Engineer: Which surface of the target does this binder cover? The target is a bacterial acylphosphatase, and the binder is a 64-residue minibinder.

Target sequence: MSTHVSHRDAWYAGNVQGVGFRAQVLGVARGYDVTGYVQNLADGRVYVHAEGDEGEVVAFIDQITRSLDGHIRGEEIKAFSGVRTCREFSIRR

Starting binder: MLLEYQANDKFYTFVLRPEPGVYELILFDKKNGDPNDFTLVRFIADSDEEGLAIAEEIIEEKSQ

Predicted complex (target, then binder):
């Protein structure tokens, strides 16, 4: 119980690959105490995994949506609790 | 704005229109009593009719 943090898996569809989306997500992450990663998917979406205190993770995901609104045409977010799996926030291939 | 509430065997589901042209579908799994475990799908549609139709397709897909 005490080792669990909030998680968000997020999938972004739209004009999201090849437009600096992952770099912008990484920049947004610097403003929040979150760990996780951002990754391009083979189906053309961008995937974000975020972990941390619920307030930080919620604010981080909200800021991505606001900052990249012009690129995002659809998103799916799965919220859950789990153990921390990342030490930092990074770009994955 | 809430457009629709429904429940099936797996989910309580809500369809909202927070802004013109933008739709949100929120699913809470009935087997999991934790209100912090949910799925949110946000998408664009040209009308409430289209938005509700897309949401129904997603609900059906996730309910299988």
């Amino acid at each position: 119980m005490s080792t669990h943090v909030s998680h968000r898996d997020a999938w972004y569809a739209g004009n999201v690959q090849g437009v600096g989306f992952r770099a912008q997500v990484l920049g947004v992450a610097r403003g929040y105490d979150v760990t996780g990663y951002v990754q391009n998917l083979a189906d053309g979406r961008v995937y974000v995994h975020a972990e941390g205190d619920e307030g930080e993770v919620v604010a981080f995901i909200d800021q991505i949506t606001r900052s990249l609104d012009g690129h995002i045409r659809g998103e799916e977010i799965k919220a859950f609790s789990g153990v921390r799996t990342c030490r930092e926030f990074s770009i994955r291939r | 704005m809430l457009l629709e509430y429904q429940a099936n065997d797996k989910f309580y589901t809500f369809v909202l229109r927070p802004e013109p042209g933008v739709y949100e579908l929120i699913l809470f799994d009935k087997k999991n009593g934790d209100p912090n475990d949910f799925t949110l799908v946000r998408f664009i549609a040209d009308s409430d009719e289209e938005g509700l139709a897309i949401a129904e397709e997603i609900i059906e897909e996730k309910s299988q």

Analyst: It lies along a target strand that runs from Arg73 to Phe80 and includes the acidic pair Glu75 and Glu76. The binder's fourth strand pairs with it through backbone hydrogen bonds, from binder Phe38, Leu40 and Arg42 to target Ala79, Ile77 and Glu75, respectively. All structures and binding effects here come from computation, not measurement. Each design is built on the best one so far, the reference, and compared with it.

Engineer: Take the binder swap Arg42Tyr. Besides its backbone bond, the arginine lies against target Glu75 and forms a salt bridge with it. What happens?

Analyst: The design ranks worse and is set aside. Tyrosine keeps the backbone bond and the packing, and binder Leu40 gains contact with target Ile77, but the salt bridge is gone. A neutral ring is probably a poor substitute for a positive charge beside Glu75.

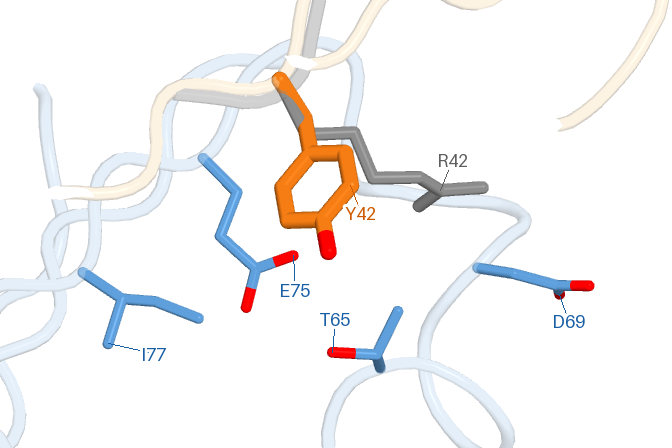
Arg42Tyr is shown with the old side chain in gray, the new one in orange, and target Thr65, Asp69, Glu75 and Ile77 in blue. The close-ups each come from a single predicted structure, whose polar contacts are dashed; the discussion ignores those that don't recur across predictions.

Engineer: What about Phe38Trp + Arg42Asp + Lys62Arg? Binder Phe38 rests on target Ala79, while Arg42 and Lys62 form salt bridges with target Glu75 and Glu76.

Analyst: Predicted binding is far weaker, and the model finds no reliable placement for the binder. Aspartate may be repelled by Glu75, but its effect cannot be separated from those of the other swaps.

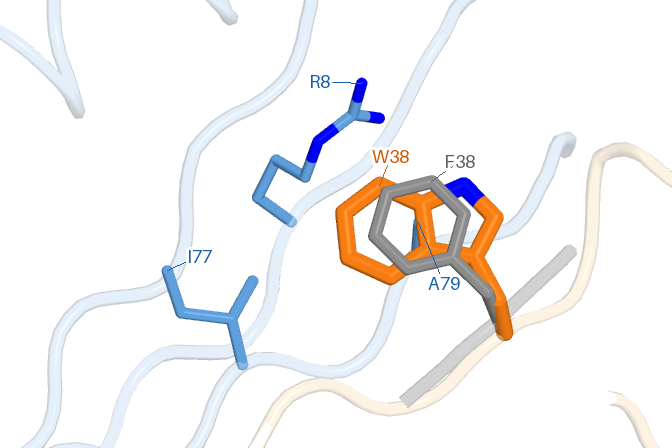
Phe38Trp is shown with target Arg8, Ile77 and Ala79.

Engineer: And Asp37Asn + Thr39Ser + Arg42Asp? The original residues touch target Phe80, Glu76 and Glu75, in that order.

Analyst: This ranks far worse, with no trustworthy arrangement to inspect. It shares Arg42Asp with the previous design, which fits the idea of charge repulsion, though neither design tests that swap alone.

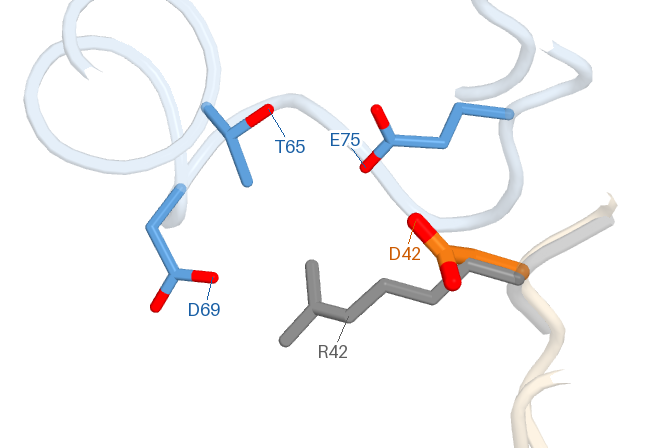
Arg42Asp is overlaid on the earlier design's pose, with target Thr65, Asp69 and Glu75.

Engineer: Binder Asn36 sits in a loop and only grazes target Glu54, Ala79 and Phe80. What does Asn36Leu do?

Analyst: It is predicted to be harmless but no help, so asparagine stays. Leucine skims the same residues, apparently without finding a surface to bury its hydrophobic side chain against.

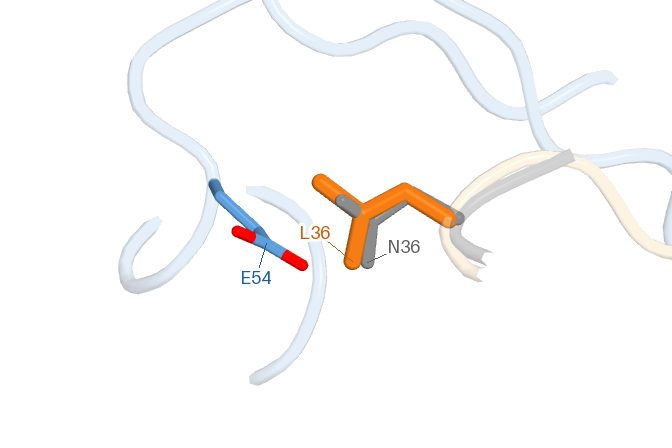
Asn36Leu is shown with target Glu54.

Engineer: From the binder's helix, Lys62 makes its salt bridge to target Glu76. How does Lys62Tyr fare?

Analyst: The swap is predicted to diminish binding. Tyrosine offers Glu76 a hydrogen bond in place of the salt bridge, and binder Thr39 loses its packing against that glutamate. A neutral donor seems not to make up for those losses.

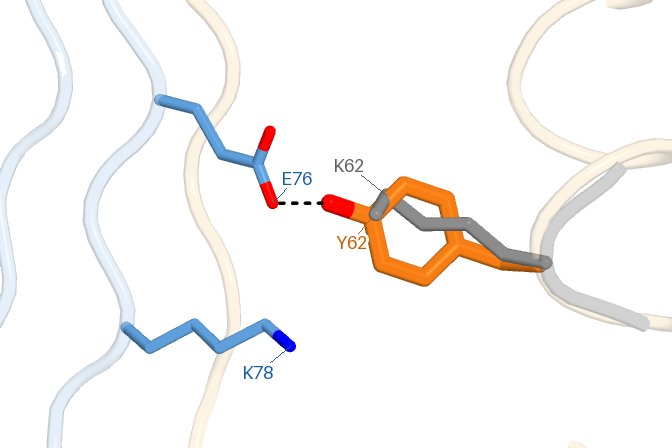
Lys62Tyr is shown with target Glu76 and Lys78.

Engineer: What about Arg42Pro, where arginine holds target Glu75 through both backbone and side chain?

Analyst: By the model, that design is far less likely to bind. Its placement is uncertain, so the explanation rests on general chemistry. Proline has neither a positive charge nor a backbone amide hydrogen to donate, and it tends to distort strands. It could spoil the salt bridge and the strand pairing together.

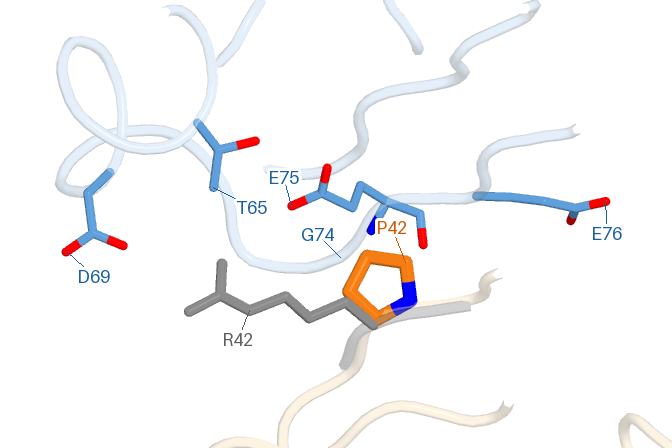
Arg42Pro is overlaid on the earlier design's pose, with target Thr65, Asp69, Gly74, Glu75 and Glu76.

Engineer: And Lys62Leu, again replacing the lysine paired with target Glu76?

Analyst: It ranks worse, and the model cannot settle on a bound arrangement. Leucine and tyrosine differ in shape and polarity, yet both fall short of lysine, which suggests that the positive charge matters here.

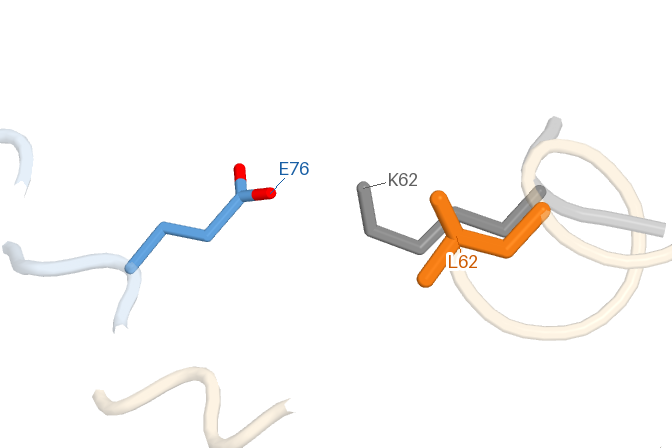
Lys62Leu is shown with target Glu76.

Engineer: Farther along the binder strand, Ile44 just brushes target Arg73. What comes of Ile44Glu?

Analyst: Predicted binding is about the same, and the swap is not kept. Glutamate could in principle pair with Arg73, but it makes only the same glancing contact. Neither side chain appears to contribute much.

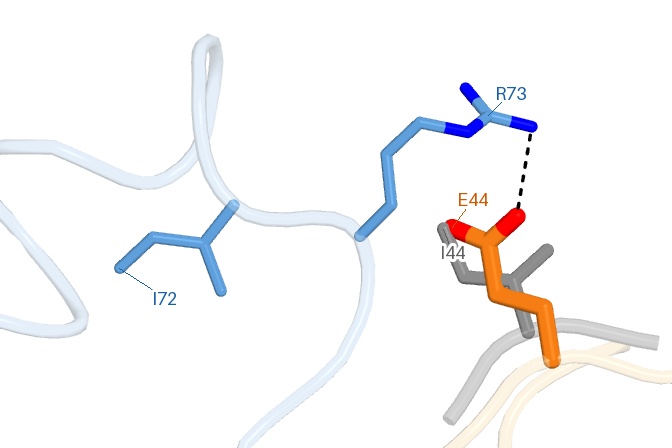
Ile44Glu is shown with target Ile72 and Arg73.

Engineer: Binder Phe38 bonds to the backbone of target Ala79 and packs against that residue. How does Phe38His compare?

Analyst: It is predicted to be harmful. Histidine keeps both interactions, so the contacts do not explain the drop. Its smaller, more polar ring may cover this patch less well.

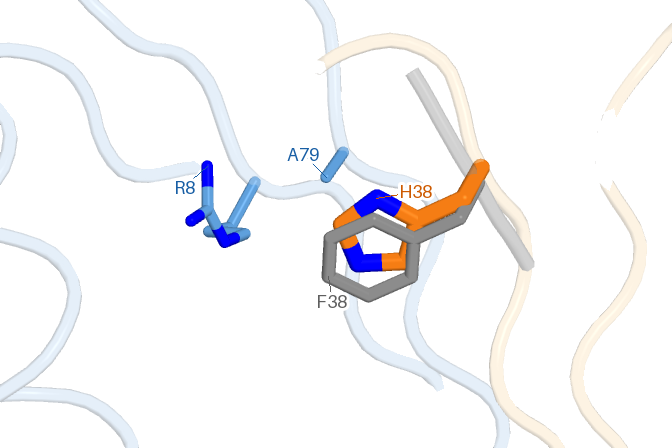
Phe38His is shown with target Arg8 and Ala79.

Engineer: Binder Val41 leans against target Glu76. What about Val41Ile?

Analyst: The ranking hardly moves, so the starting design is still the reference. Isoleucine meets Glu76 as valine does, and its extra carbon seems to add nothing useful.

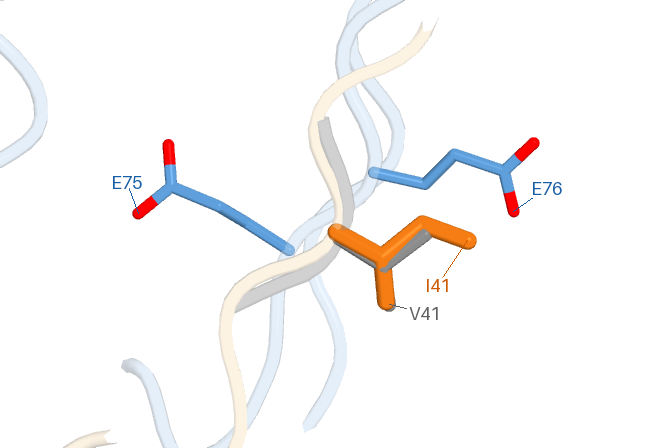
Val41Ile is shown with target Glu75 and Glu76.

Engineer: What does Ile44Lys do, at the position where isoleucine only skims target Arg73?

Analyst: It is predicted to boost binding, and this design becomes the reference. Lysine forms a salt bridge with target Asp69 and a hydrogen bond to the backbone of target Ile72. Elsewhere, binder Leu40 now packs against target Ile77, and binder Arg42 hydrogen-bonds to target Thr65. The likely advantage is a long side chain with a positive tip, which can use partners that suit neither isoleucine nor glutamate.

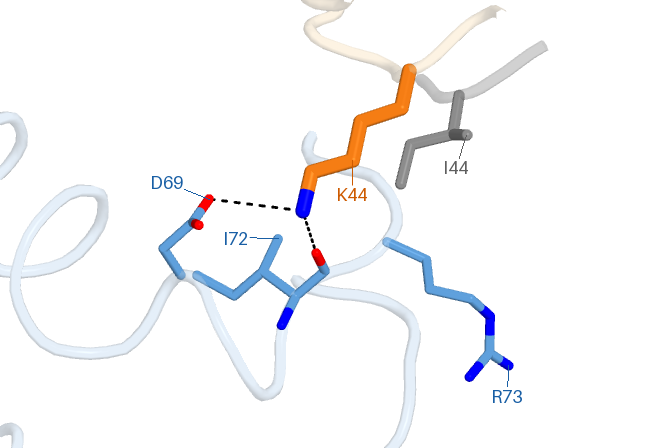
Ile44Lys is shown with target Asp69, Ile72 and Arg73.

Engineer: In this reference, binder Asn36 lightly touches target Glu54, Ala79, Phe80 and Ser81. How about Asn36Lys?

Analyst: The design ranks better, so Lys36 is carried forward with Lys44. The new lysine lies against target Glu54 and forms a salt bridge with it. Since leucine makes no difference here, charge is the probable reason. The gain comes even though binder Arg42 loses its bond to target Thr65 and binder Lys44 loses its salt bridge to target Asp69.

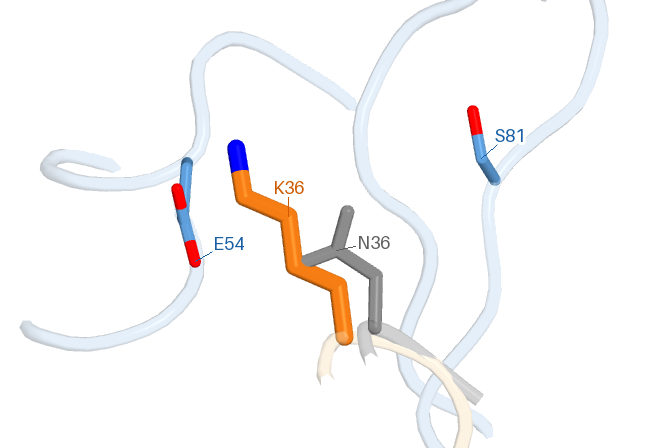
Asn36Lys is shown with target Glu54 and Ser81.

Engineer: Consider Lys36Ile + Asp37Leu + Phe38Val. The outgoing residues pair with target Glu54, rest on target Phe80 and cover target Ala79, respectively.

Analyst: Predicted binding is much weaker. Ile36 has no lasting contact with the target, Leu37 only grazes Ala79, and Val38 keeps the backbone bond without the packing. This whole stretch seems to lose its side-chain grip, though the design cannot show which loss costs most.

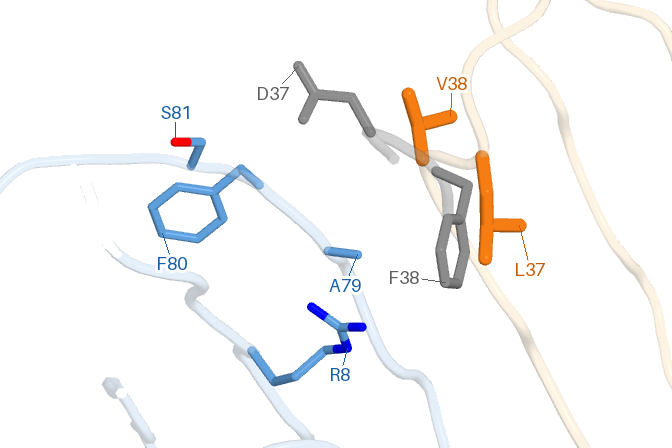
Phe38Val and Asp37Leu are shown with target Arg8, Ala79, Phe80 and Ser81.

Engineer: Glu49, in the binder's helix, has no consistent contact with the target. What happens with Glu49Ala?

Analyst: It ranks about level with the reference and is not adopted. Alanine makes no lasting contact either, as expected for a position away from the interface.

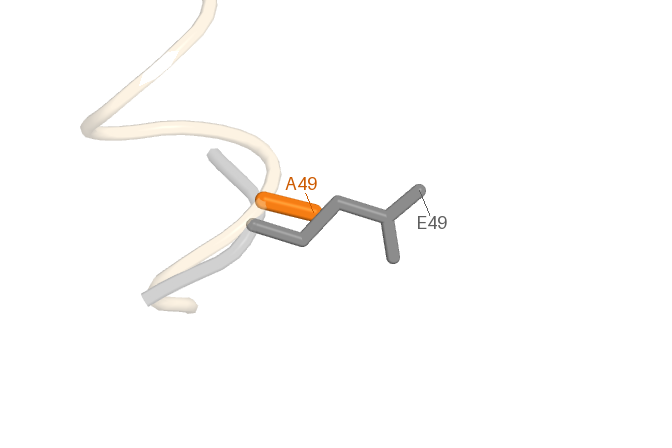
Glu49Ala is shown, with no target residue near enough to draw.

Engineer: What about Phe38Val alone, replacing the ring that sits on target Ala79?

Analyst: That single swap is predicted to diminish binding greatly. Valine only brushes target Ile77, Lys78 and Ala79, and the backbone bond to Ala79 is lost. Binder Lys44 regains its salt bridge to target Asp69 and adds a backbone bond to target Arg73, but these do not compensate. Together with the histidine result, this suggests that phenylalanine's broad, nonpolar ring helps seat this end of the strand.

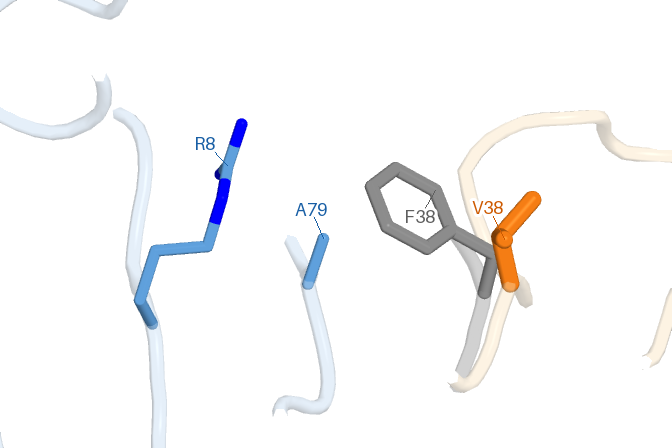
Phe38Val is shown with target Arg8 and Ala79.

Engineer: How does Asp37Leu + Arg42Gln + Phe43Trp fare? Binder Asp37 contacts target Phe80, Arg42 pairs with target Glu75, and Phe43 hardly reaches target Arg73.

Analyst: It ranks far worse, and no dependable complex emerges. Losing the charge at position 42 is a plausible contributor, given the tyrosine result, but the other swaps may share the blame.

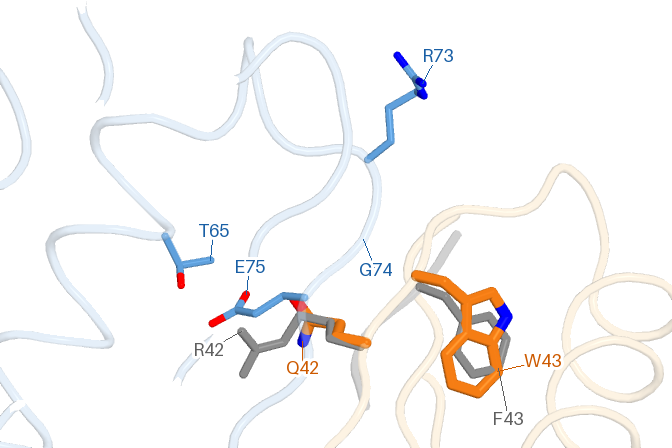
Arg42Gln and Phe43Trp are shown with target Thr65, Arg73, Gly74 and Glu75.

Engineer: And Arg42Tyr + Phe43Leu + Lys44Gly? At present those positions supply the salt bridge to target Glu75, a faint touch on target Arg73 and a hydrogen bond to the backbone of target Ile72.

Analyst: The combination is predicted to be very harmful. Tyr42 keeps the backbone bond and packing with Glu75 but has no salt bridge, while Leu43 and Gly44 make no sustained contact. Two positive side chains with target partners disappear together, and flexible glycine may also loosen the strand.

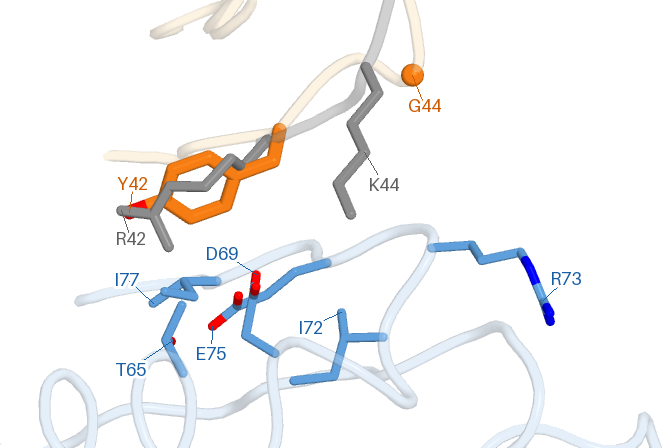
Arg42Tyr and Lys44Gly are shown with target Thr65, Asp69, Ile72, Arg73, Glu75 and Ile77.

Engineer: Take Asp37Val + Phe43Arg + Lys62Arg. Binder Asp37 rests on target Phe80, Phe43 grazes target Arg73, and Lys62 pairs with target Glu76.

Analyst: Predicted binding is stronger, and all three swaps enter the reference. Arg62 preserves the salt bridge to Glu76. Val37 only skims target Ala79 and Phe80, and Arg43 does the same to target Arg73, Gly74 and Glu75. Binder Lys44 recovers its salt bridge to target Asp69 and also hydrogen-bonds to that residue's backbone. Removing an acid and adding a base may suit this acidic surface, but no single swap can take the credit.

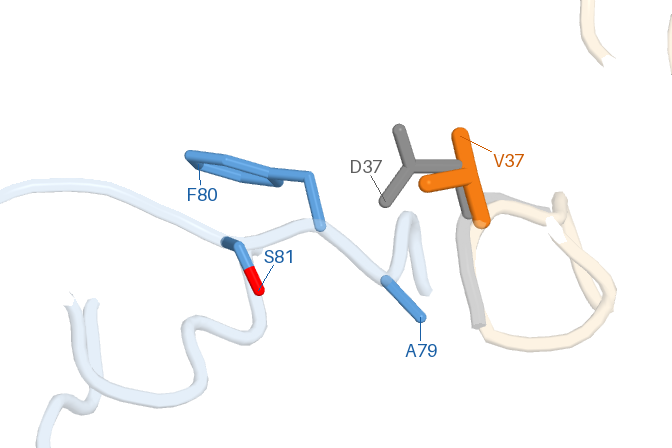
Asp37Val is shown with target Ala79, Phe80 and Ser81.

Engineer: What about Pro20Glu + Lys36Asn + Val37Asp? Binder Pro20 is in a loop with no regular target contact, Lys36 pairs with target Glu54, and Val37 lightly touches target Ala79 and Phe80.

Analyst: By the model, this design is far less likely to bind, so the reference stands. Glu20 finds no stable partner, and Asn36 and Asp37 merely brush Glu54, Ala79 and Phe80. The lost salt bridge and the added negative charge are both plausible causes.

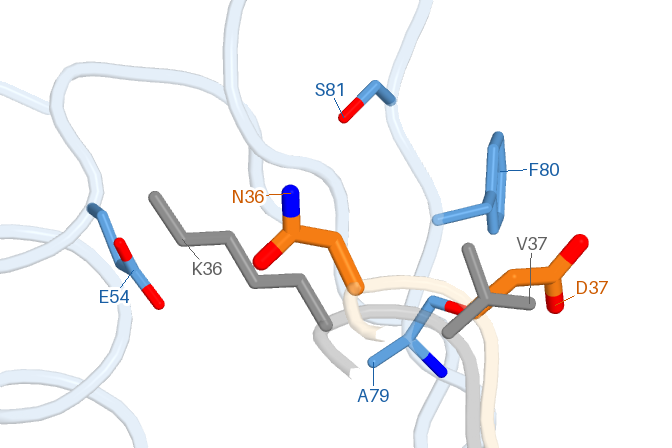
Lys36Asn and Val37Asp are shown with target Glu54, Ala79, Phe80 and Ser81.

Engineer: Which design is best overall?

Analyst: The one carrying Asn36Lys + Asp37Val + Phe43Arg + Ile44Lys + Lys62Arg. It ranks far better than the start, and its interface is predicted with confidence.

Final binder: MLLEYQANDKFYTFVLRPEPGVYELILFDKKNGDPKVFTLVRRKADSDEEGLAIAEEIIEERSQ

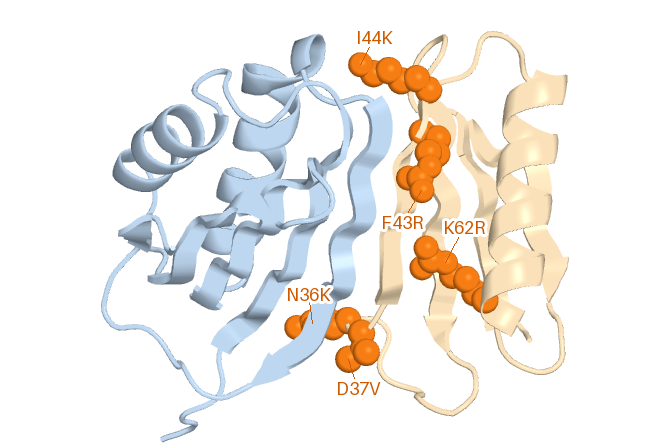
The whole final complex is shown with the target in pale blue, the binder in pale orange, and the side chains that differ from the start as orange spheres.

Engineer: So what does this target want from a binder?

Analyst: The predictions favor a paired strand with positive side chains placed beside the target's acids. Binder positions 38, 40 and 42 supply the backbone bonds to target Ala79, Ile77 and Glu75. Phenylalanine is preferred at 38, and Leu40 packs against Ile77. Binder Thr39 lies against target Glu76 and Lys78, while either valine or isoleucine serves at 41.

Around that strand, the favored binder residues are Lys36 for target Glu54, Arg42 for target Glu75, Lys44 for target Asp69 and the Ile72 backbone, and lysine or arginine at 62 for target Glu76. Binder Val37 and Arg43 belong to the best design, but their individual worth is unknown.

The predictions argue against a smaller or more polar residue at 38, against giving up the positive charge at 36, 42 or 62, and against proline at 42. Aspartate there also looks unfavorable, though it appears only alongside other swaps. Placement seems to matter more than net charge alone: removing the binder's distant Glu49 leaves predicted binding about the same, whereas lysines that reach a target partner improve it.